Researcher: The target is a DUF1659 domain-containing protein from Lactobacillus, and the binder is a nanobody.

Target sequence: MKTNLVEQSVKFGFSGAKYKDNLKERTFKNLKLDADAQKVAQVGRALSTLQKDDGLQSAMLIQHHELELDANE

Starting nanobody: QVQLQESGGGLVQAGGSLRLSCAASGTIYRILLMGWYRQAPGKEREFVATITFDGNIDYADSVKGRFTISRDNAKNTVYLQMNSLKPEDTAVYYCAVLEMLDLSGFSAEPYWGQGTQVTVSS

A model of the two together, with the target as the first chain:
Amino acid sequence: MKTNLVEQSVKFGFSGAKYKDNLKERTFKNLKLDADAQKVAQVGRALSTLQKDDGLQSAMLIQHHELELDANE
Amino acid sequence: QVQLQESGGGLVQAGGSLRLSCAASGTIYRILLMGWYRQAPGKEREFVATITFDGNIDYADSVKGRFTISRDNAKNTVYLQMNSLKPEDTAVYYCAVLEMLDLSGFSAEPYWGQGTQVTVSS
Repeated sequence: MKTNLVEQSVKFGFSGAKYKDNLKERTFKNLKLDADAQKVAQVGRALSTLQKDDGLQSAMLIQHHELELDANE
Repeated sequence: QVQLQESGGGLVQAGGSLRLSCAASGTIYRILLMGWYRQAPGKEREFVATITFDGNIDYADSVKGRFTISRDNAKNTVYLQMNSLKPEDTAVYYCAVLEMLDLSGFSAEPYWGQGTQVTVSS
């Protein structure tokens, strides 16, 4: 049975004293399916660097895979 | 590639108001953040305000309550409404845009505008 990646998102955790409990999570939906994880992390770092008193604490790729089923099952 | 065009700077008396605009054009996939930074002569560029893709807004302490950042997603344009201006607000104001072009070939480098001069006389 083949599986196909059909959806990818990233959830970034940003740290900073300005955030409640020092953490703010943000999800970017609909990433390109061939997105490189290292480059996704670089985007999170750039986004944090451009904001006031912010740091990138975590990044999580969220992937949905579809199972390929026989058309007669 | 993204091109940024800033406008709205000028000379204004203390206590006055200005509205800056920055329009992003070119090949745009997804804007993650738009923001304003400023640099006075002989000083380092400093953070003023940012707005993220999900509407999160942040301000430098020195401008809170006086400046308002906003955006028009249909025009890919960010604004900075500057009220109650003070001489210490005098600087070149730069727009920055972080854009997420194709992540398989991605560059994480933000785009910067050429800057617009704001001068506040006492």

How does this design sit?

Modeller: All structures and outcomes here come from computation, not measurement. Numbering is sequential along each chain, not by an antibody scheme, and residues are the nanobody's unless assigned to the target.

Leu33, Tyr37, Leu98, Pro110 and Trp112 gather around Leu50 on a target helix. Leu32, Phe53 and Met100 rest against Phe28 on a target strand. In CDR2, Asp54 and Asp58 form salt bridges with target Arg26 and Lys18, respectively.

Researcher: The first step is Phe53 to Asp, replacing the CDR2 ring that lies against target Phe28. What happens?

Modeller: Predicted binding is improved, and this becomes the baseline. Asp53 forms a salt bridge with target Arg26, Asp54 gains one with target Lys24, and Asn56 hydrogen-bonds to target Gln51. An acidic loop probably suits this basic patch.

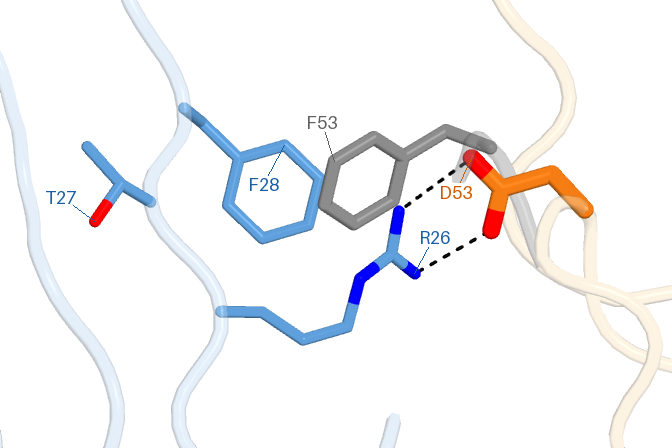
Phe53 to Asp beside target Arg26 and Phe28, with the old side chain gray, the new one orange and target residues blue. Here and below, any dashes link polar atoms that lie close in one sampled model; the description keeps to bonds found in a majority of the models.

Researcher: What about Thr50 to Pro, Asp53 to Gln and Asp102 to Ala together? In CDR2, Thr50 grazes target Leu50 and Gln51, and Asp53 pairs with target Arg26. In CDR3, Asp102 brushes target Lys32.

Modeller: The set is predicted to be tolerated, and the baseline stays. Pro50 remains peripheral, Ala102 has no lasting contact, and Gln53 lies against target Phe28. The bridges from Asp53 to target Arg26 and Asp54 to target Lys24 go, perhaps offset by framework Phe47 meeting target Leu50 and Gln51.

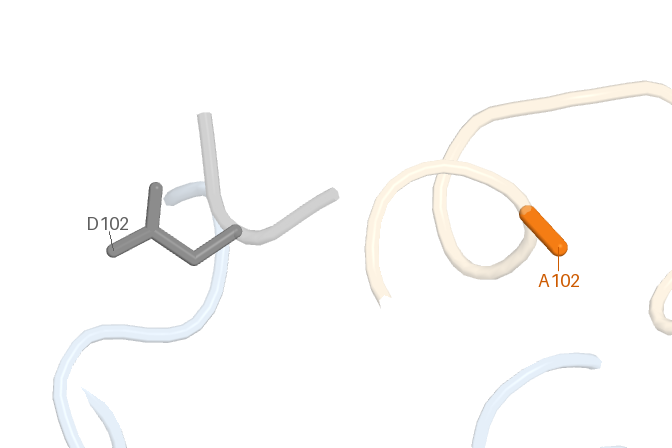
Asp102 to Ala, with the old binder laid onto the new pose and no target residue near enough to draw.

Researcher: Arg30 in CDR1 now only skims target Phe28. How does Arg30 to His fare?

Modeller: Predicted binding is essentially unchanged, so arginine stays. Histidine touches the same ring just as lightly, suggesting that neither contributes much here.

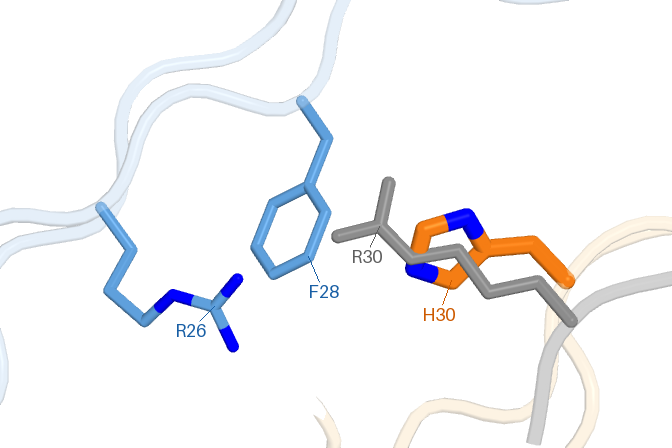
Arg30 to His near target Arg26 and Phe28.

Researcher: Take Asp53 to Arg, Asp54 to Ser and Ser107 to Asp. Both aspartates pair with target Arg26, Asp54 also with target Lys24, while Ser107 in CDR3 has no regular partner.

Modeller: This is predicted to be severely damaging and is dropped. No reliable pose emerges. Removing two acids and placing arginine by a basic patch could cause repulsion, but the mutations cannot be judged separately.

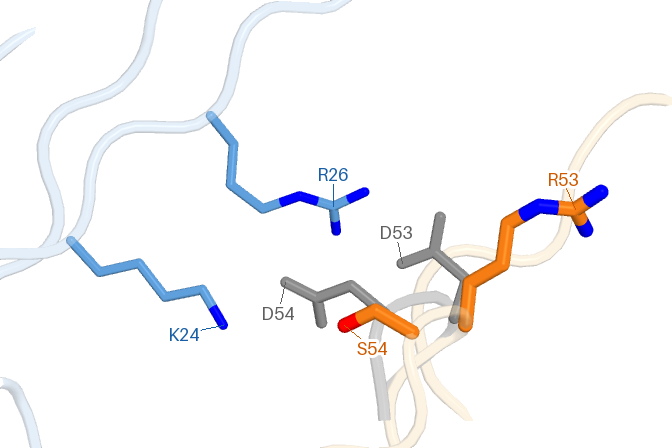
Asp53 to Arg and Asp54 to Ser, laid onto the earlier pose beside target Lys24 and Arg26.

Researcher: And Asp54 to Tyr, Asp102 to Trp and Phe106 to Ile? Asp54 bridges to target Lys24 and Arg26, while in CDR3 Asp102 and Phe106 graze target Lys32 and Lys39, respectively.

Modeller: Predicted binding is about the same, and the baseline holds. Tyr54 lies against target Arg26 and Phe28 and hydrogen-bonds to target Gln51. Trp102 meets target Lys32 and Ala35, and Ile106 remains marginal. The added packing may compensate for the salt bridges lost at positions 53 and 54.

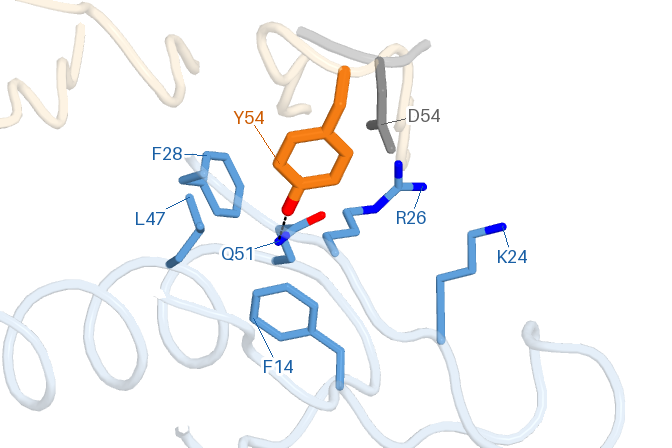
Asp54 to Tyr among target Lys24, Arg26, Phe28 and Gln51.

Researcher: Next come Leu32 to Arg, Leu103 to Val and Phe106 to Tyr. Leu32 in CDR1 rests on target Phe28, and the CDR3 pair lightly touch target Lys32 and Lys39.

Modeller: The calculation strongly disfavors them, so none is kept. Arg32 still meets target Phe28 and hydrogen-bonds to the backbone of target Lys29 and Asn30. Val103 skims target Asp34 and Ala35, and Tyr106 has no stable partner. The pose shifts, separating Asp53 from target Arg26 and Asp54 from target Lys24. That rearrangement may cost more than the new bonds return.

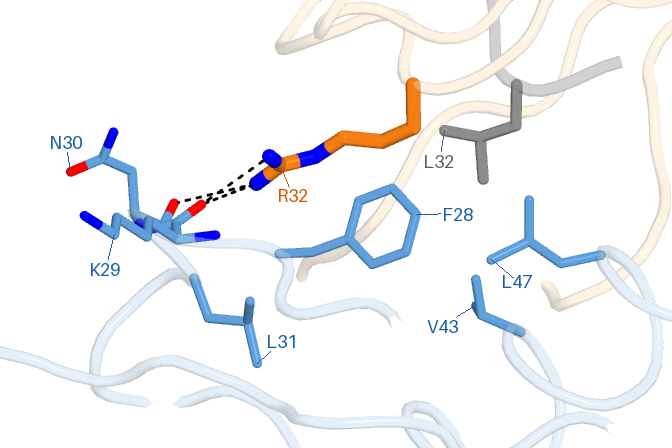
Leu32 to Arg beside target Phe28, Lys29 and Asn30.

Researcher: Pro110 in CDR3 sits against target Leu50. What does Pro110 to Ile do?

Modeller: It is predicted to be advantageous and joins the baseline. Ile110 keeps that contact, while Trp112 loses it and Ala108 leaves target Gln42. Phe106 now reaches target Phe28. Proline restricts the backbone, so replacing it plausibly lets CDR3 settle onto the target's hydrophobic surface.

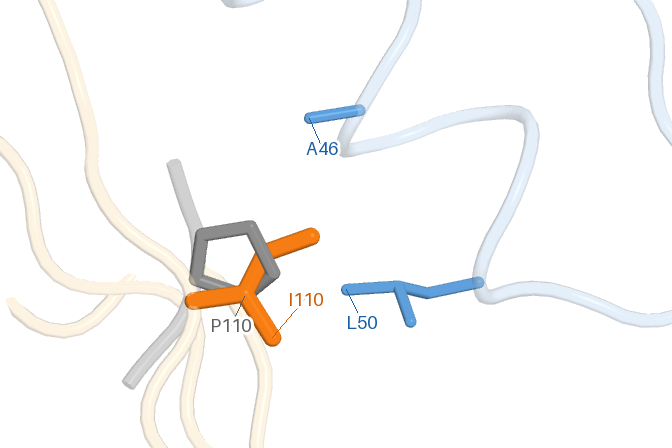
Pro110 to Ile beside target Ala46 and Leu50.

Researcher: Consider Leu33 to Asn, Tyr59 to Phe and Asp102 to Glu. Leu33 in CDR1 contacts target Leu47, Leu50 and Gln51. Tyr59 in CDR2 makes a backbone hydrogen bond to target Lys52, and Asp102 brushes target Lys32.

Modeller: Predicted binding is greatly reduced, and the set is discarded. Phe59 and Glu102 behave like their predecessors. Asn33 trades its packing for a hydrogen bond to the backbone of target Leu47, and Arg30 and Leu32 leave target Phe28. A polar group in the hydrophobic center is the likeliest cause, though it is not isolated.

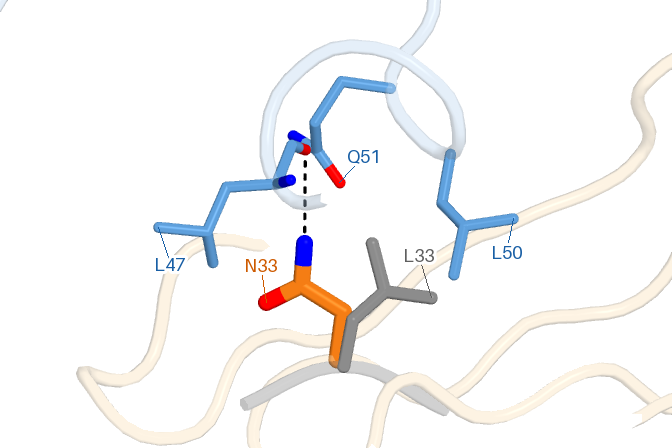
Leu33 to Asn beside target Leu47, Leu50 and Gln51.

Researcher: What of Leu32 to Val, at the CDR1 contact with target Phe28?

Modeller: It is predicted to impair binding, so leucine stays. Valine only grazes target Arg26, Phe28 and Leu47, and Thr52 loses target Gln51. In this baseline, the shorter side chain seems to lack the reach.

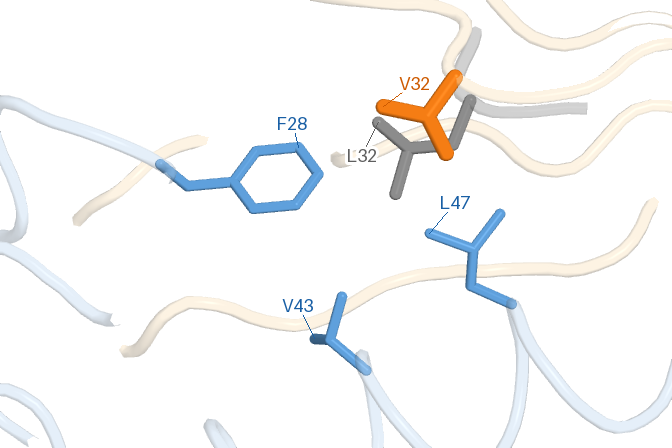
Leu32 to Val near target Phe28, Val43 and Leu47.

Researcher: Leu98 in CDR3 nestles against target Ala46, Leu47 and Leu50. How about Leu98 to Val?

Modeller: The calculation disfavors it, and it is set aside. Val98 retains target Ala46 and Leu50 but loses target Leu47. Although Leu32 picks up that residue, valine probably fills the space along the helix less well.

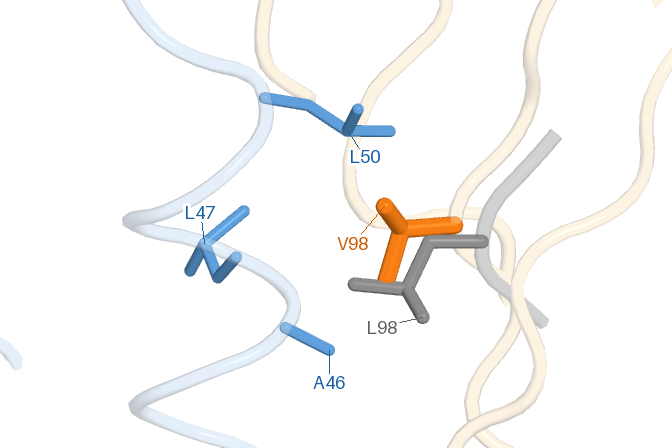
Leu98 to Val against target Ala46, Leu47 and Leu50.

Researcher: Asn56 in CDR2 hydrogen-bonds to target Gln51. What follows from Asn56 to Glu?

Modeller: It is predicted to be tolerated, without displacing the baseline. Glu56 forms a salt bridge with target Lys24 instead, apparently an even exchange of polar contacts.

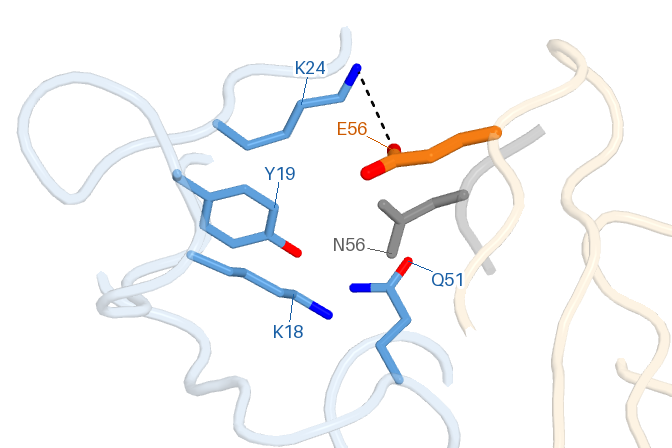
Asn56 to Glu near target Lys18, Lys24 and Gln51.

Researcher: And Leu98 to Asp, where leucine meets target Ala46, Leu47 and Leu50?

Modeller: That is predicted to be highly damaging, and leucine remains. The nanobody cannot be placed with confidence. Burying a charge against this nonpolar surface would likely strip away its water without supplying a partner.

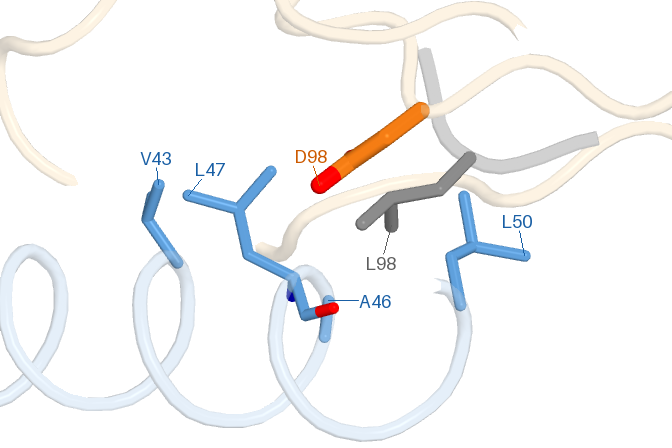
Leu98 to Asp with target Val43, Ala46, Leu47 and Leu50.

Researcher: The next step combines Thr52 to Phe, Asp102 to Tyr and Ala108 to Ser. Thr52 in CDR2 contacts target Gln51, Asp102 skims target Lys32, and Ala108 in CDR3 rests on target Val43.

Modeller: Predicted binding is reduced, so the baseline stands. Phe52 spreads across target Arg26, Phe28, Leu47 and Gln51, Tyr102 meets target Lys32, and Ser108 keeps target Val43. The pose moves, and Leu33 loses target Gln51. The bulky ring at 52 may push the nanobody aside, though any of the three could contribute.

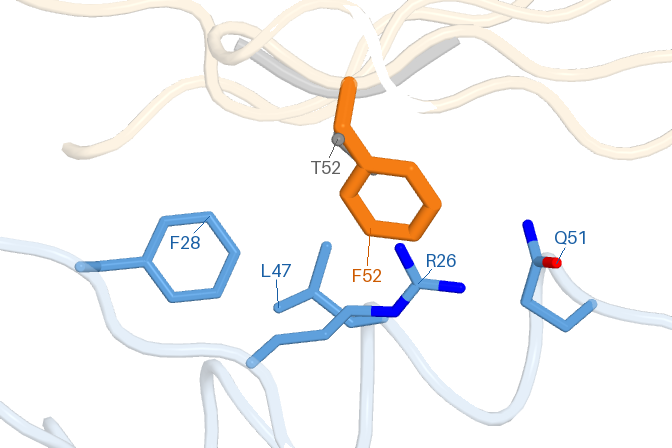
Thr52 to Phe near target Arg26, Phe28, Leu47 and Gln51, with the old binder laid onto the new pose.

Researcher: What about Leu33 to Phe, Asn56 to Phe and Phe106 to Ser? Leu33 meets target Leu47, Leu50 and Gln51, and Asn56 bonds to that glutamine. Phe106 now lies among target Val10, Phe12, Phe28, Leu31, Val40 and Val43.

Modeller: They are predicted to impair binding severely and are dropped. There is no dependable pose to inspect. Serine would vacate a hydrophobic pocket, Phe33 might crowd the helix, and Phe56 cannot make the side-chain hydrogen bond, but their shares are unknown.

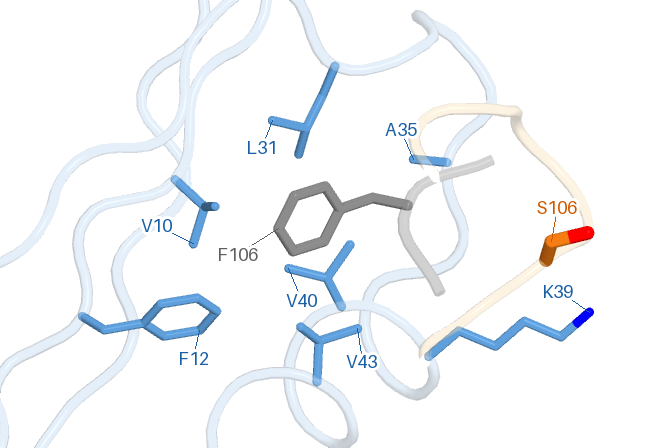
Phe106 to Ser, laid onto the earlier pose among target Val10, Phe12, Leu31, Val40 and Val43.

Researcher: Now take Arg30 to His, Met100 to Leu and Asp102 to Tyr. Arg30 lies on target Phe28, near the like charge of target Arg26. In CDR3, Met100 has no persistent contact and Asp102 grazes target Lys32.

Modeller: The calculation favors this combination, and all three enter the baseline. His30 makes no lasting contact, Leu100 meets target Phe28 and Val43, and Tyr102 rests on target Asn30. Less repulsion and more packing may both help. His30 alone was neutral in an earlier baseline and Tyr102 appeared in a disfavored set, so no single mutation earns the credit.

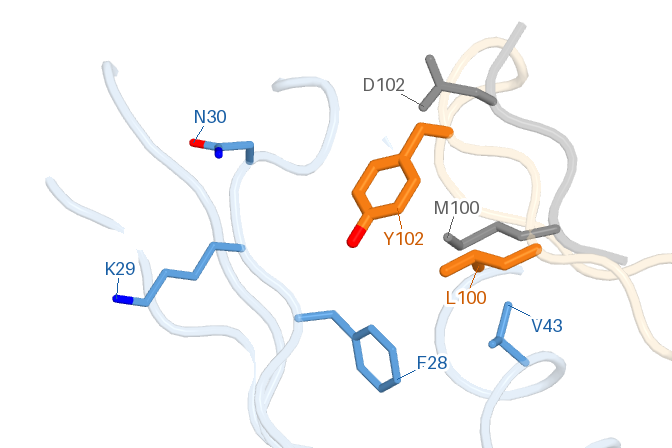
Met100 to Leu and Asp102 to Tyr beside target Phe28, Asn30 and Val43.

Researcher: Leu103 in CDR3 just brushes target Lys32. How does Leu103 to Asp compare?

Modeller: Predicted binding is effectively unchanged, and leucine is retained. Asp103 makes a backbone hydrogen bond to target Lys32, but the side chain seems to matter little at this edge.

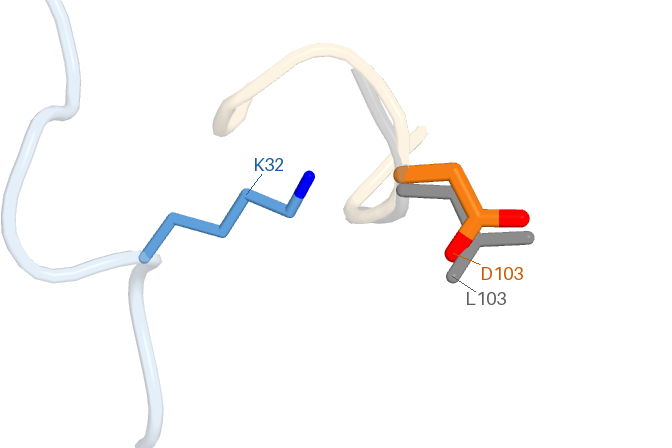
Leu103 to Asp beside target Lys32.

Researcher: Leu32 still rests on target Phe28. What does Leu32 to Val do in this baseline?

Modeller: Here it is predicted to be tolerated, though it is not adopted. Val32 contacts target Phe28 and Leu47, and His30 reaches target Phe28, while Leu100 loses target Val43 and Tyr102 loses target Asn30. The same mutation was disfavored earlier, so its effect appears to depend on the surrounding residues.

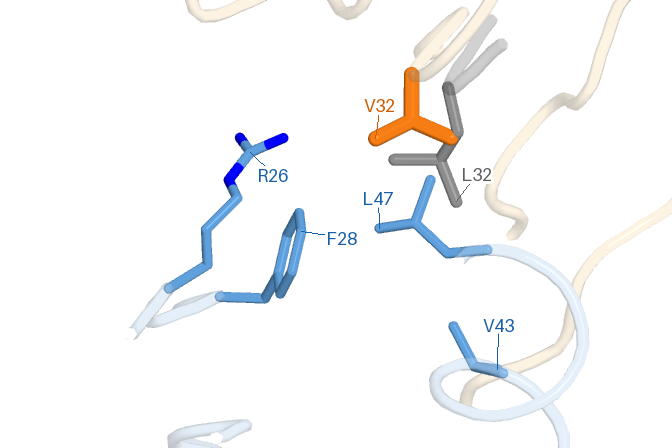
Leu32 to Val near target Arg26, Phe28, Val43 and Leu47.

Researcher: Which design comes out best overall?

Modeller: The one carrying Arg30 to His, Phe53 to Asp, Met100 to Leu, Asp102 to Tyr and Pro110 to Ile. Its predicted binding is greatly improved over the start, and its interface is modelled with confidence.

Final nanobody: QVQLQESGGGLVQAGGSLRLSCAASGTIYHILLMGWYRQAPGKEREFVATITDDGNIDYADSVKGRFTISRDNAKNTVYLQMNSLKPEDTAVYYCAVLELLYLSGFSAEIYWGQGTQVTVSS

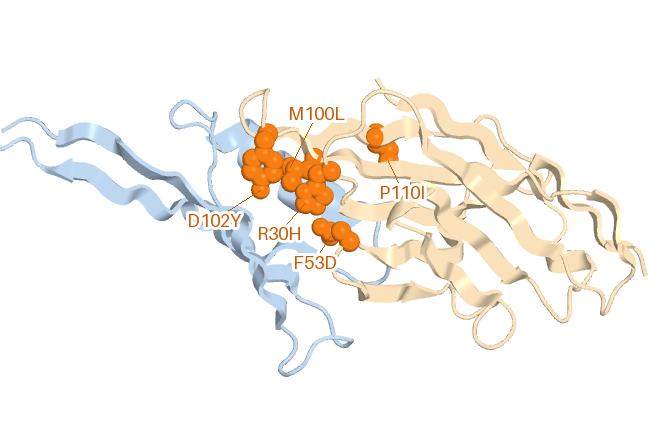
The final complex, with the target pale blue, the nanobody pale orange and side chains that differ from the start as orange spheres.

Researcher: What does this target want from a binder?

Modeller: The predictions favor hydrophobic coverage of the target helix around Leu47 and Leu50, using leucines at 33 and 98 and isoleucine at 110, with framework Tyr37 bonding to the backbone of target Leu50. Leu32, Leu100 and Phe106 extend that coverage to target Phe28, with the aromatic ring filling the adjoining pocket.

They also favor an acidic CDR2, with Asp53, Asp54 and Asp58 facing the target's Arg26, Lys24 and Lys18, although packing can apparently replace some salt bridges. Positions 30, 56, 102 and 103 allow more variety.

They disfavor shortening Leu98 and, far more, making it acidic, while shortening Leu32 depends on context. With less certainty, because these came in combinations, they argue against polar or bulkier residues at 33, a large ring at 52, a small polar residue at 106, and arginine at 32 or 53 near the target's basic patch.